# Designing a nanobody against antibiotic biosynthesis monooxygenase

The target is antibiotic biosynthesis monooxygenase from Actinomycetota, possibly a single domain of it: MSLVVVAHIRAKEGQEAALEEALSALVLASHDEEGCIAYALHRNVEDPRDFSTVEQWASPEAIGAHFETDHLQAVLARAEELLDGAPDIRTYAAIPVGGEKGAL

The starting nanobody, numbered sequentially along its chain, is: QVQLQESGGGLVQSGGSLRLSCAASRNIDSFIIIGWYRQAPGNQRELVASIIFNGSPLYVDSVKGRFTISRDIAENTVYLQMNSLNPEDTAVYYCKGLLWDGKGVVDYWGKGTQVTVSS

The predicted pose of the binder on its target:
């Protein structure tokens, strides 16, 4: 069963563009992972420092493999430079309601 | 300062079982990811199993179905139950945690515990 990951990532003041660039590269590289069903990047419309990803993974194993990839590790290595606080990463199982419109 | 301390290693016959423990000096649910790596003689350290912050487990293919990772938040401990052991599982097993340390994301490693599986 697929899983949804929602991450909230906050840029240090002045690092908004650098974080967006790093996250954009991460998204593109993540699309090449076998277990990645979706990986989408968003910016808070009212706060340019606040980003989110909404991701869909084929399995918990795919999520774990993602954390061991070079492309994710490269972003984590820059966390002190780019991030204002710890990322908030949570994993969800779908609650199917409403057919196609209730699915990602 | 974060400390991870492994225990439970030892010598076991092929087909046997061991349970490894990793005691953390910090709330175990505050790690972004925590789990087990192993290093056999002459090899690089490799991932075995891990738990991400919401309790979801990851296993590499070679241990899937034989090993179970779990955590006990009240005891600040991560466990690796290893069943159906074979000589290729012989290695030093390390606990590793990935944590936000107040300014960055940092890996913390334990000192390792030896697991030896005799044929």

All structures and changes in binding described here are computed predictions, with no measurement to confirm them.

## Step 1

Q: What follows from changing the binder's I to S at position 32, in CDR1?

A: The variant comes out behind in the prediction. I32 only grazes the target's F67, yet with serine the complex cannot be placed reliably. So light a contact hardly explains this; isoleucine may also support the loop's shape.

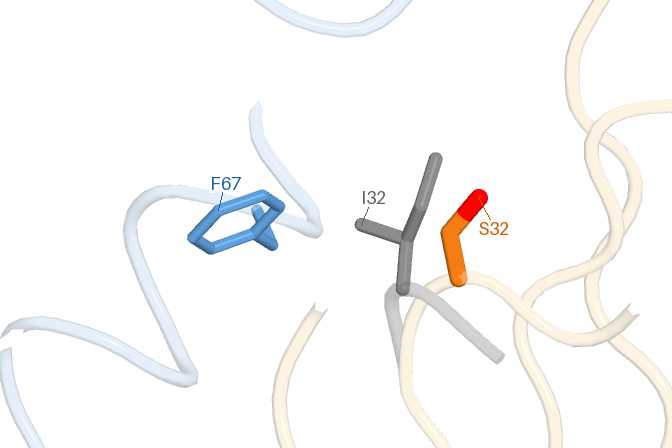
I to S at position 32 near the target's F67, with the old side chain gray, the new one orange and target residues blue. These views use one predicted model apiece and draw its polar contacts as dashes; some don't hold up in repeat predictions, and the text doesn't count them.

## Step 2

Q: How does the starting design respond to F to S at position 53, in CDR2?

A: The modelled interaction gets stronger, making this the running best. F53 rests against the target's I89 and R90, whereas serine just brushes P87, D88 and I89. The binder shifts, bringing its I32 against the target's P87 and I89, and its I52 against I89. The bulky ring may have prevented this closer fit.

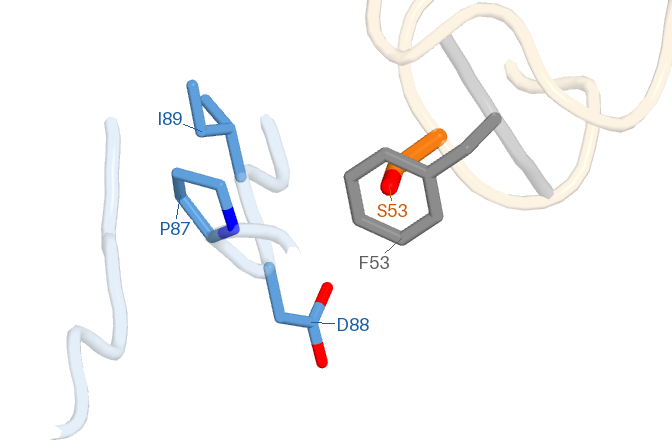
F to S at position 53 beside the target's P87, D88 and I89, with the old binder laid onto the new pose.

## Step 3

Q: What does I to Y at position 52, in CDR2, do?

A: This is expected to be a stronger binder and becomes the running best. Isoleucine meets the target's I89; tyrosine reaches T91 as well. The binder's S53 now lies against the target's D88 and hydrogen-bonds backbone to backbone with I89. The ring probably helps seat CDR2 along this target strand.

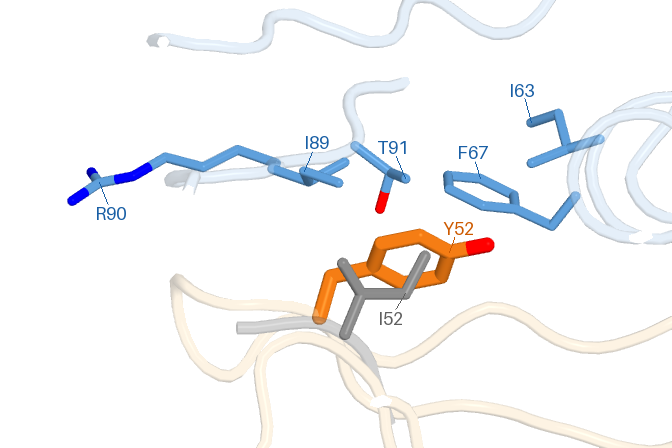
I to Y at position 52 among the target's I63, F67, I89, R90 and T91.

## Step 4

Q: What comes of combining I to Y at position 32 with L to N at position 98 and D to G at position 107, both in CDR3?

A: The combination falls far behind in the prediction, and no dependable pose emerges. In the running best, I32 contacts the target's P87 and I89, and L98 its L76. The binder's D107 hydrogen-bonds to the target's Q73, though near the like-charged E68. The loss cannot be assigned to one mutation.

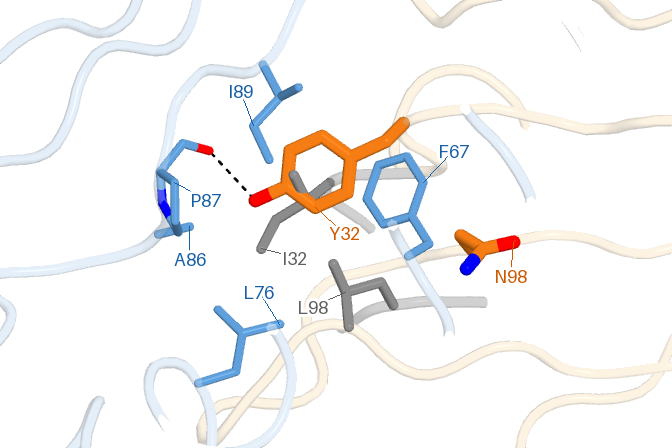
I to Y at position 32 and L to N at position 98, with the target's F67, L76, P87 and I89.

## Step 5

Q: How does Y to F at position 52 fare?

A: The modelled interaction weakens. Phenylalanine keeps the target's I89 but exchanges T91 for F67. The binder's I33 loses the target's F67, and S53 loses its backbone-to-backbone bond with I89. In this setting, tyrosine's hydroxyl seems to influence how the loop sits.

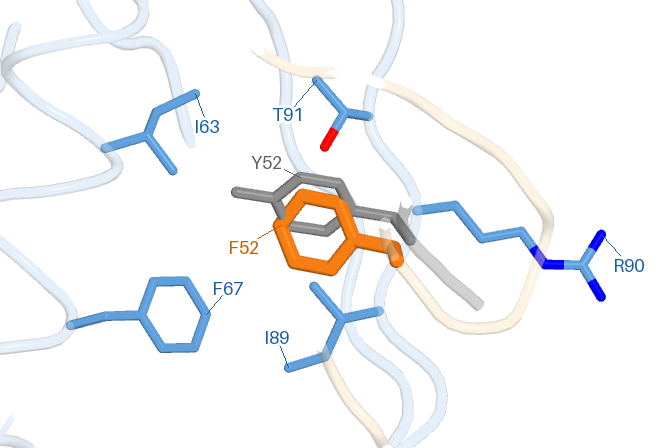
Y to F at position 52 near the target's F67, I89 and T91.

## Step 6

Q: What is the effect of N to S at position 54, in CDR2?

A: A much weaker binder is expected. Serine retains asparagine's contact with the target's R90 and adds a hydrogen bond to the I89 backbone. However, the binder's Y52 loses T91, S53 loses its backbone pairing, and the binder's D61 approaches the target's like-charged E61. These costs may outweigh the new bonds.

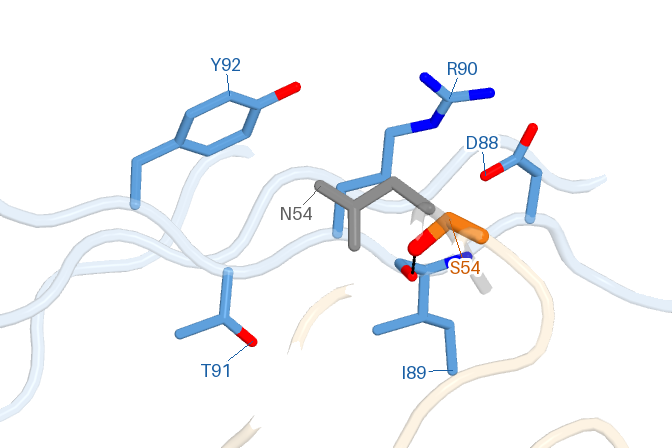
N to S at position 54 alongside the target's D88, I89, R90 and T91.

## Step 7

Q: What happens with Y to L at position 52 plus G to L at position 104, in CDR3?

A: The pair comes out far behind in the prediction, with its placement uncertain. It replaces both the ring lying against the target's I89 and T91 and a glycine skimming A79 and E80. Either change could contribute.

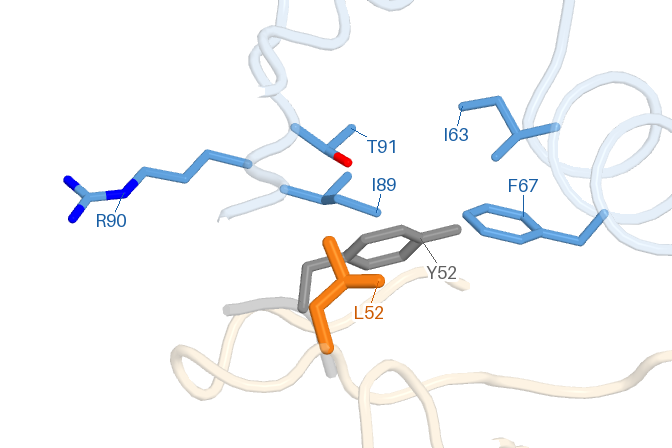
Y to L at position 52 near the target's F67, I89 and T91.

## Step 8

Q: And G to L at position 104 alone?

A: The modelled interaction gets much weaker. Leucine finds no lasting contact, and the binder's I32 loses the target's P87 and I89. Glycine may permit a loop shape that leucine cannot adopt. This mutation could account for much of step 7's loss.

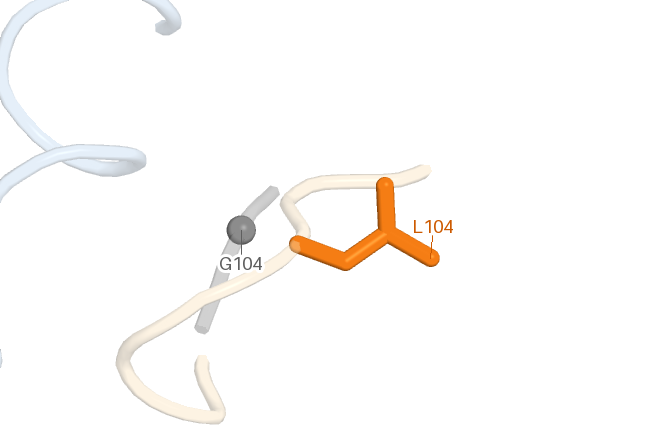
G to L at position 104, with the old binder laid onto the new pose and no target residue near enough to draw.

## Step 9

Q: Where do I to P at position 32 and L to M at position 58, in CDR2, leave the design?

A: They leave it far behind in the prediction. Proline still meets the target's P87 and I89, and methionine, like leucine, meets L3, P60 and I63. The contacts do not explain the drop.

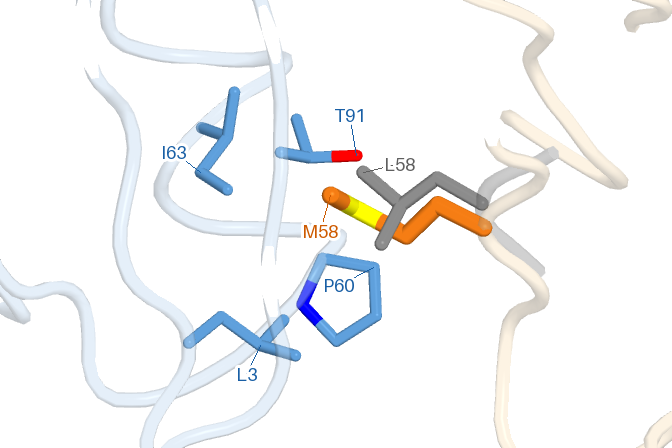
L to M at position 58 among the target's L3, P60, I63 and T91.

## Step 10

Q: What results from K to E at position 103, in CDR3?

A: This variant is expected to bind much more weakly. Lysine forms a salt bridge with the target's E80, while glutamate makes only glancing contact. Turning attraction into repulsion is the likely cause, and the binder's I32 also loses the target's I89.

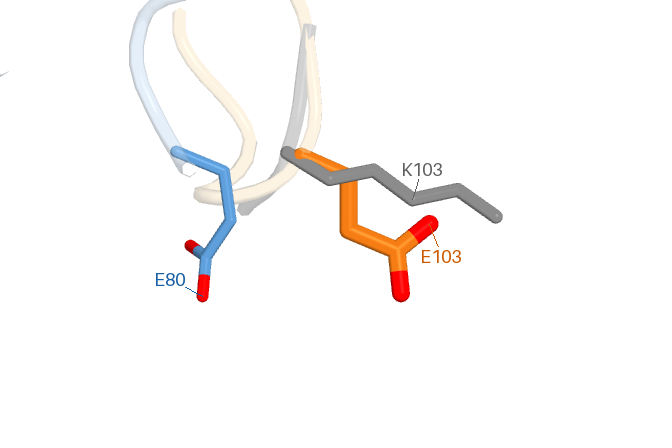
K to E at position 103 near the target's E80, with the old binder laid onto the new pose.

## Step 11

Q: How does Y to R at position 52 compare with the running best?

A: It comes out behind in the prediction. Arginine hydrogen-bonds to the target's T91 but gives up tyrosine's packing against I89 and T91, and the binder's S53 loses its bonds to I89. A flexible, charged chain probably suits this largely nonpolar patch less than a ring does.

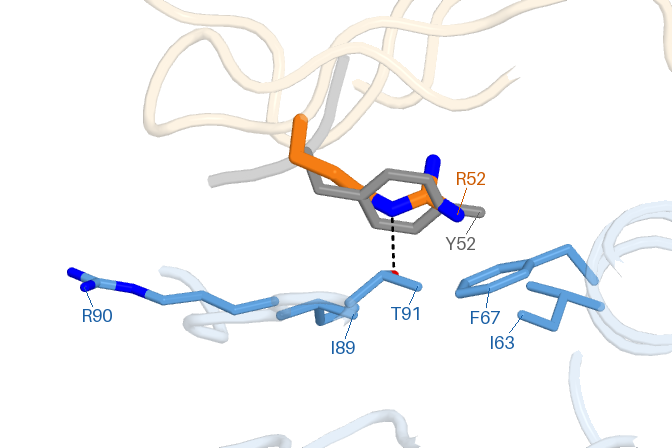
Y to R at position 52 near the target's F67, I89 and T91.

## Step 12

Q: What does I to H at position 32 bring?

A: The modelled interaction becomes far weaker, with no trustworthy pose. Isoleucine's branched, nonpolar chain plausibly fits the target's P87 and I89 better than histidine's polar ring. Every variant replacing it has ranked lower.

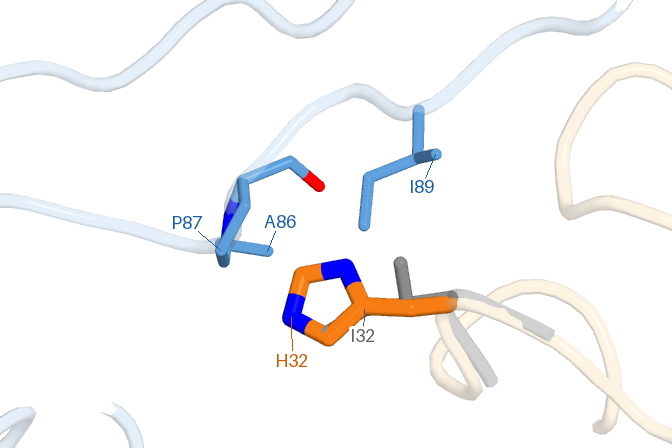
I to H at position 32 beside the target's A86, P87 and I89, with the variant laid onto the earlier pose.

## Step 13

Q: How do N to S at position 54, L to Q at position 58 and L to Y at position 98 perform together?

A: They finish far behind in the prediction. S54 again bonds to the target's I89 backbone. Q58 trades nonpolar contacts with the target's L3, P60 and I63 for a hydrogen bond to T91. Y98 keeps the target's L76, adds F67 and bonds to E68 and Q73. Added hydrogen bonds do not offset the loss that the serine alone already produces.

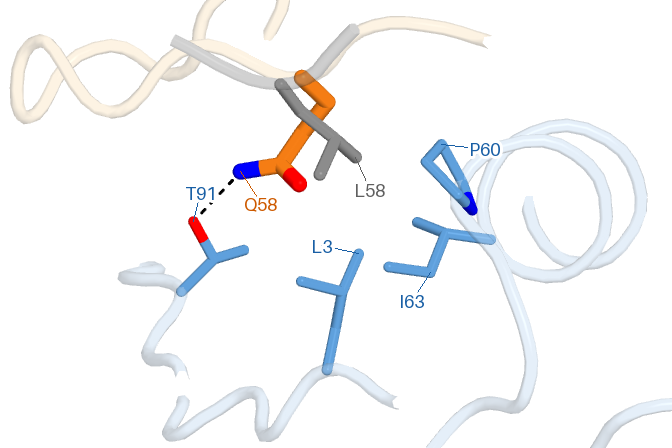
L to Q at position 58 near the target's L3, P60, I63 and T91.

## Step 14

Q: What about N to S at position 54 with D to L at position 101, in CDR3?

A: A stronger binder is expected, and both mutations enter the running best. S54 bonds to the target's I89 backbone, Y52 gains F67 and a bond to T91, and the binder's S56 meets R90. D101 has no stable contact, and leucine only grazes the target's E80. Yet this leucine is the sole difference from step 6, so it turns the result around, perhaps by removing negative charge near E80.

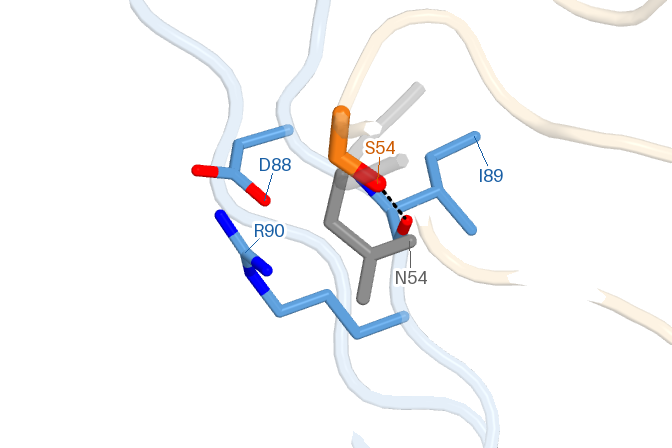
N to S at position 54 beside the target's D88, I89 and R90, with the old binder laid onto the new pose.

## Step 15

Q: What follows from Y to A at position 59, in CDR2, and L to P at position 101?

A: The modelled interaction weakens greatly. Alanine, like tyrosine, just brushes the target's P60, while proline presses more closely against A79 and E80. The binder's I32 leaves the target's P87 and I89 for L76, and Y52 loses its bond to T91. Either mutation might cause this rearrangement.

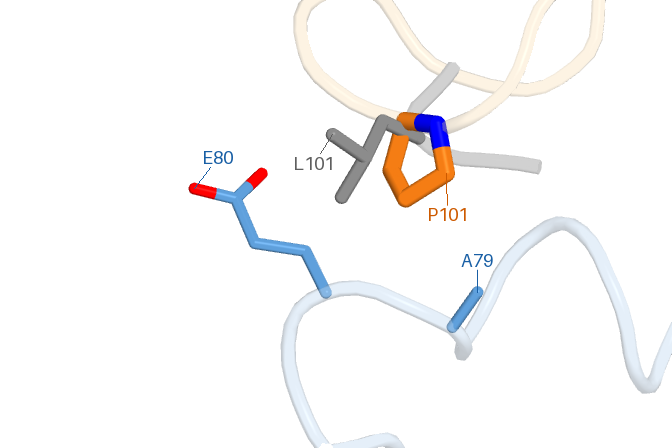
L to P at position 101 near the target's A79 and E80.

## Step 16

Q: What is the result of Y to F at position 52, L to I at position 58 and V to P at position 106, in CDR3?

A: The trio comes out ahead in the prediction and becomes the running best. F52 keeps the target's F67 and I89, drops R90, and lies against T91 instead of bonding to it. I58 adds T91 to the target's P60 and I63, and P106 meets Q73 as valine does. The binder's S56 and P57 backbone gain hydrogen bonds to T91. No single mutation can be credited, and step 5 suggests that phenylalanine's value depends on its surroundings.

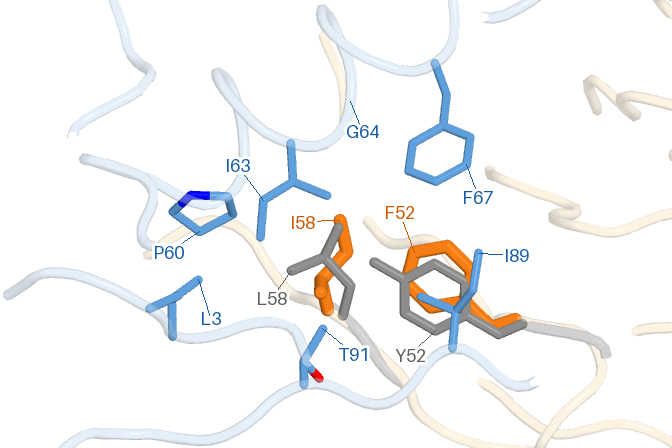
Y to F at position 52 and L to I at position 58, with the target's P60, I63, F67, I89 and T91.

## Step 17

Q: How does S to G at position 54 turn out?

A: It is expected to be a weaker binder. Glycine only skims the target's strand, losing serine's bond to the I89 backbone and its close contact with R90. The binder's S56 also loses a bond to T91. In this design, serine appears to steady the loop.

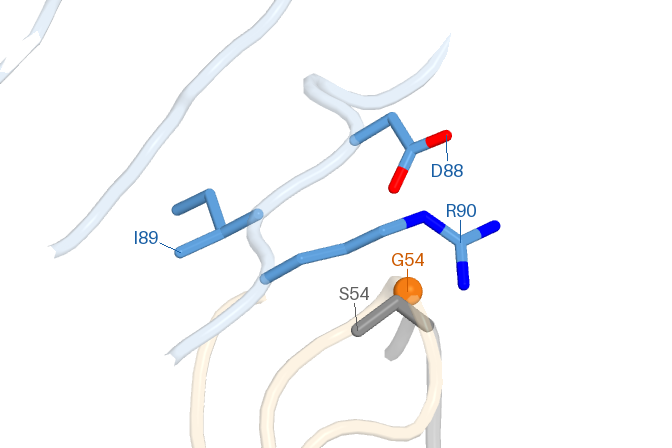
S to G at position 54 beside the target's D88, I89 and R90.

## Step 18

Q: What does W to L at position 100, in CDR3, do?

A: The modelled interaction gets weaker. Tryptophan spans the target's A79, L83, G85, A86 and P87, while leucine reaches only A86 and P87. Nonpolar character without the breadth seems insufficient.

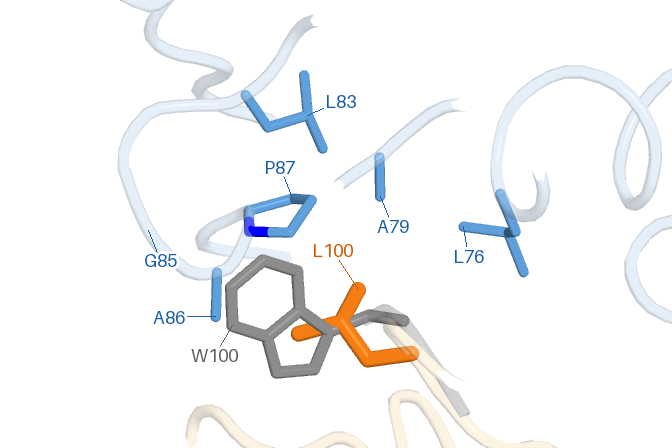
W to L at position 100 among the target's A79, L83, G85, A86 and P87.

## Step 19

Q: And W to Q at position 100?

A: This variant comes out behind in the prediction. Glutamine retains only the target's A86. Smaller and polar, it probably leaves much of this nonpolar surface uncovered.

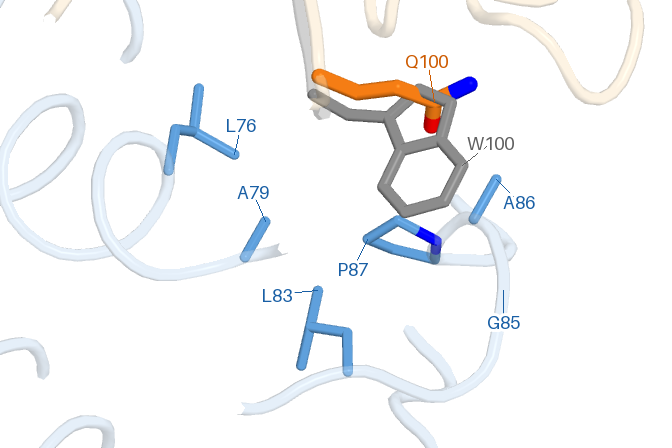
W to Q at position 100 among the target's A79, L83, G85, A86 and P87.

## The final design

The overall best comes from step 16, has a confidently modelled interface and is predicted to bind far more strongly than the start. It carries F52, S53, S54, I58, L101 and P106: QVQLQESGGGLVQSGGSLRLSCAASRNIDSFIIIGWYRQAPGNQRELVASIFSSGSPIYVDSVKGRFTISRDIAENTVYLQMNSLNPEDTAVYYCKGLLWLGKGVPDYWGKGTQVTVSS

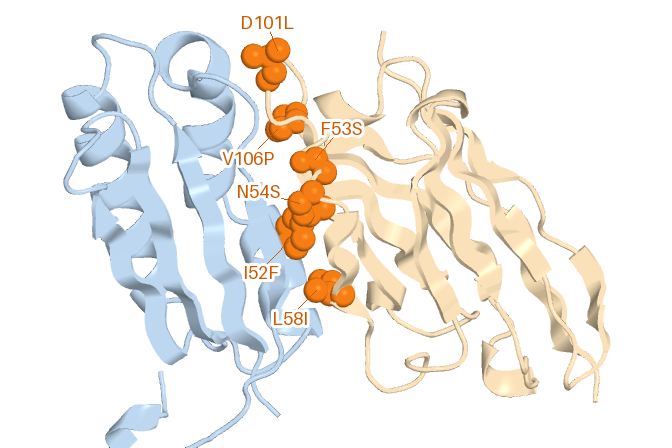
The final complex, with the target pale blue, the binder pale orange and side chains that differ from the start as orange spheres.

## What this target wants

Along the target's strand from D88 to T91, the predictions favor an aromatic ring at binder position 52, which also reaches F67, and a small residue at 53. Serines at 54 and 56 supply hydrogen bonds, although S54 succeeds only in designs that also carry L101. Nonpolar I32 covers the target's P87 and I89, I33 meets F67, and I58 meets P60 and I63.

In CDR3, the predictions favor broad W100 over the target's patch from A79 to P87, and leucine over aspartate at 101. The binder's L98 lies against the target's F67 and L76. Polar contacts complete the interface: the binder's Y37 and K96 engage the target's E68, and D107 engages Q73.

The predictions disfavor polar residues at 32, arginine at 52, smaller side chains at 100, bulk at 104 and negative charge near the target's E80. They also suggest that an added hydrogen bond is a poor trade when it costs nonpolar packing.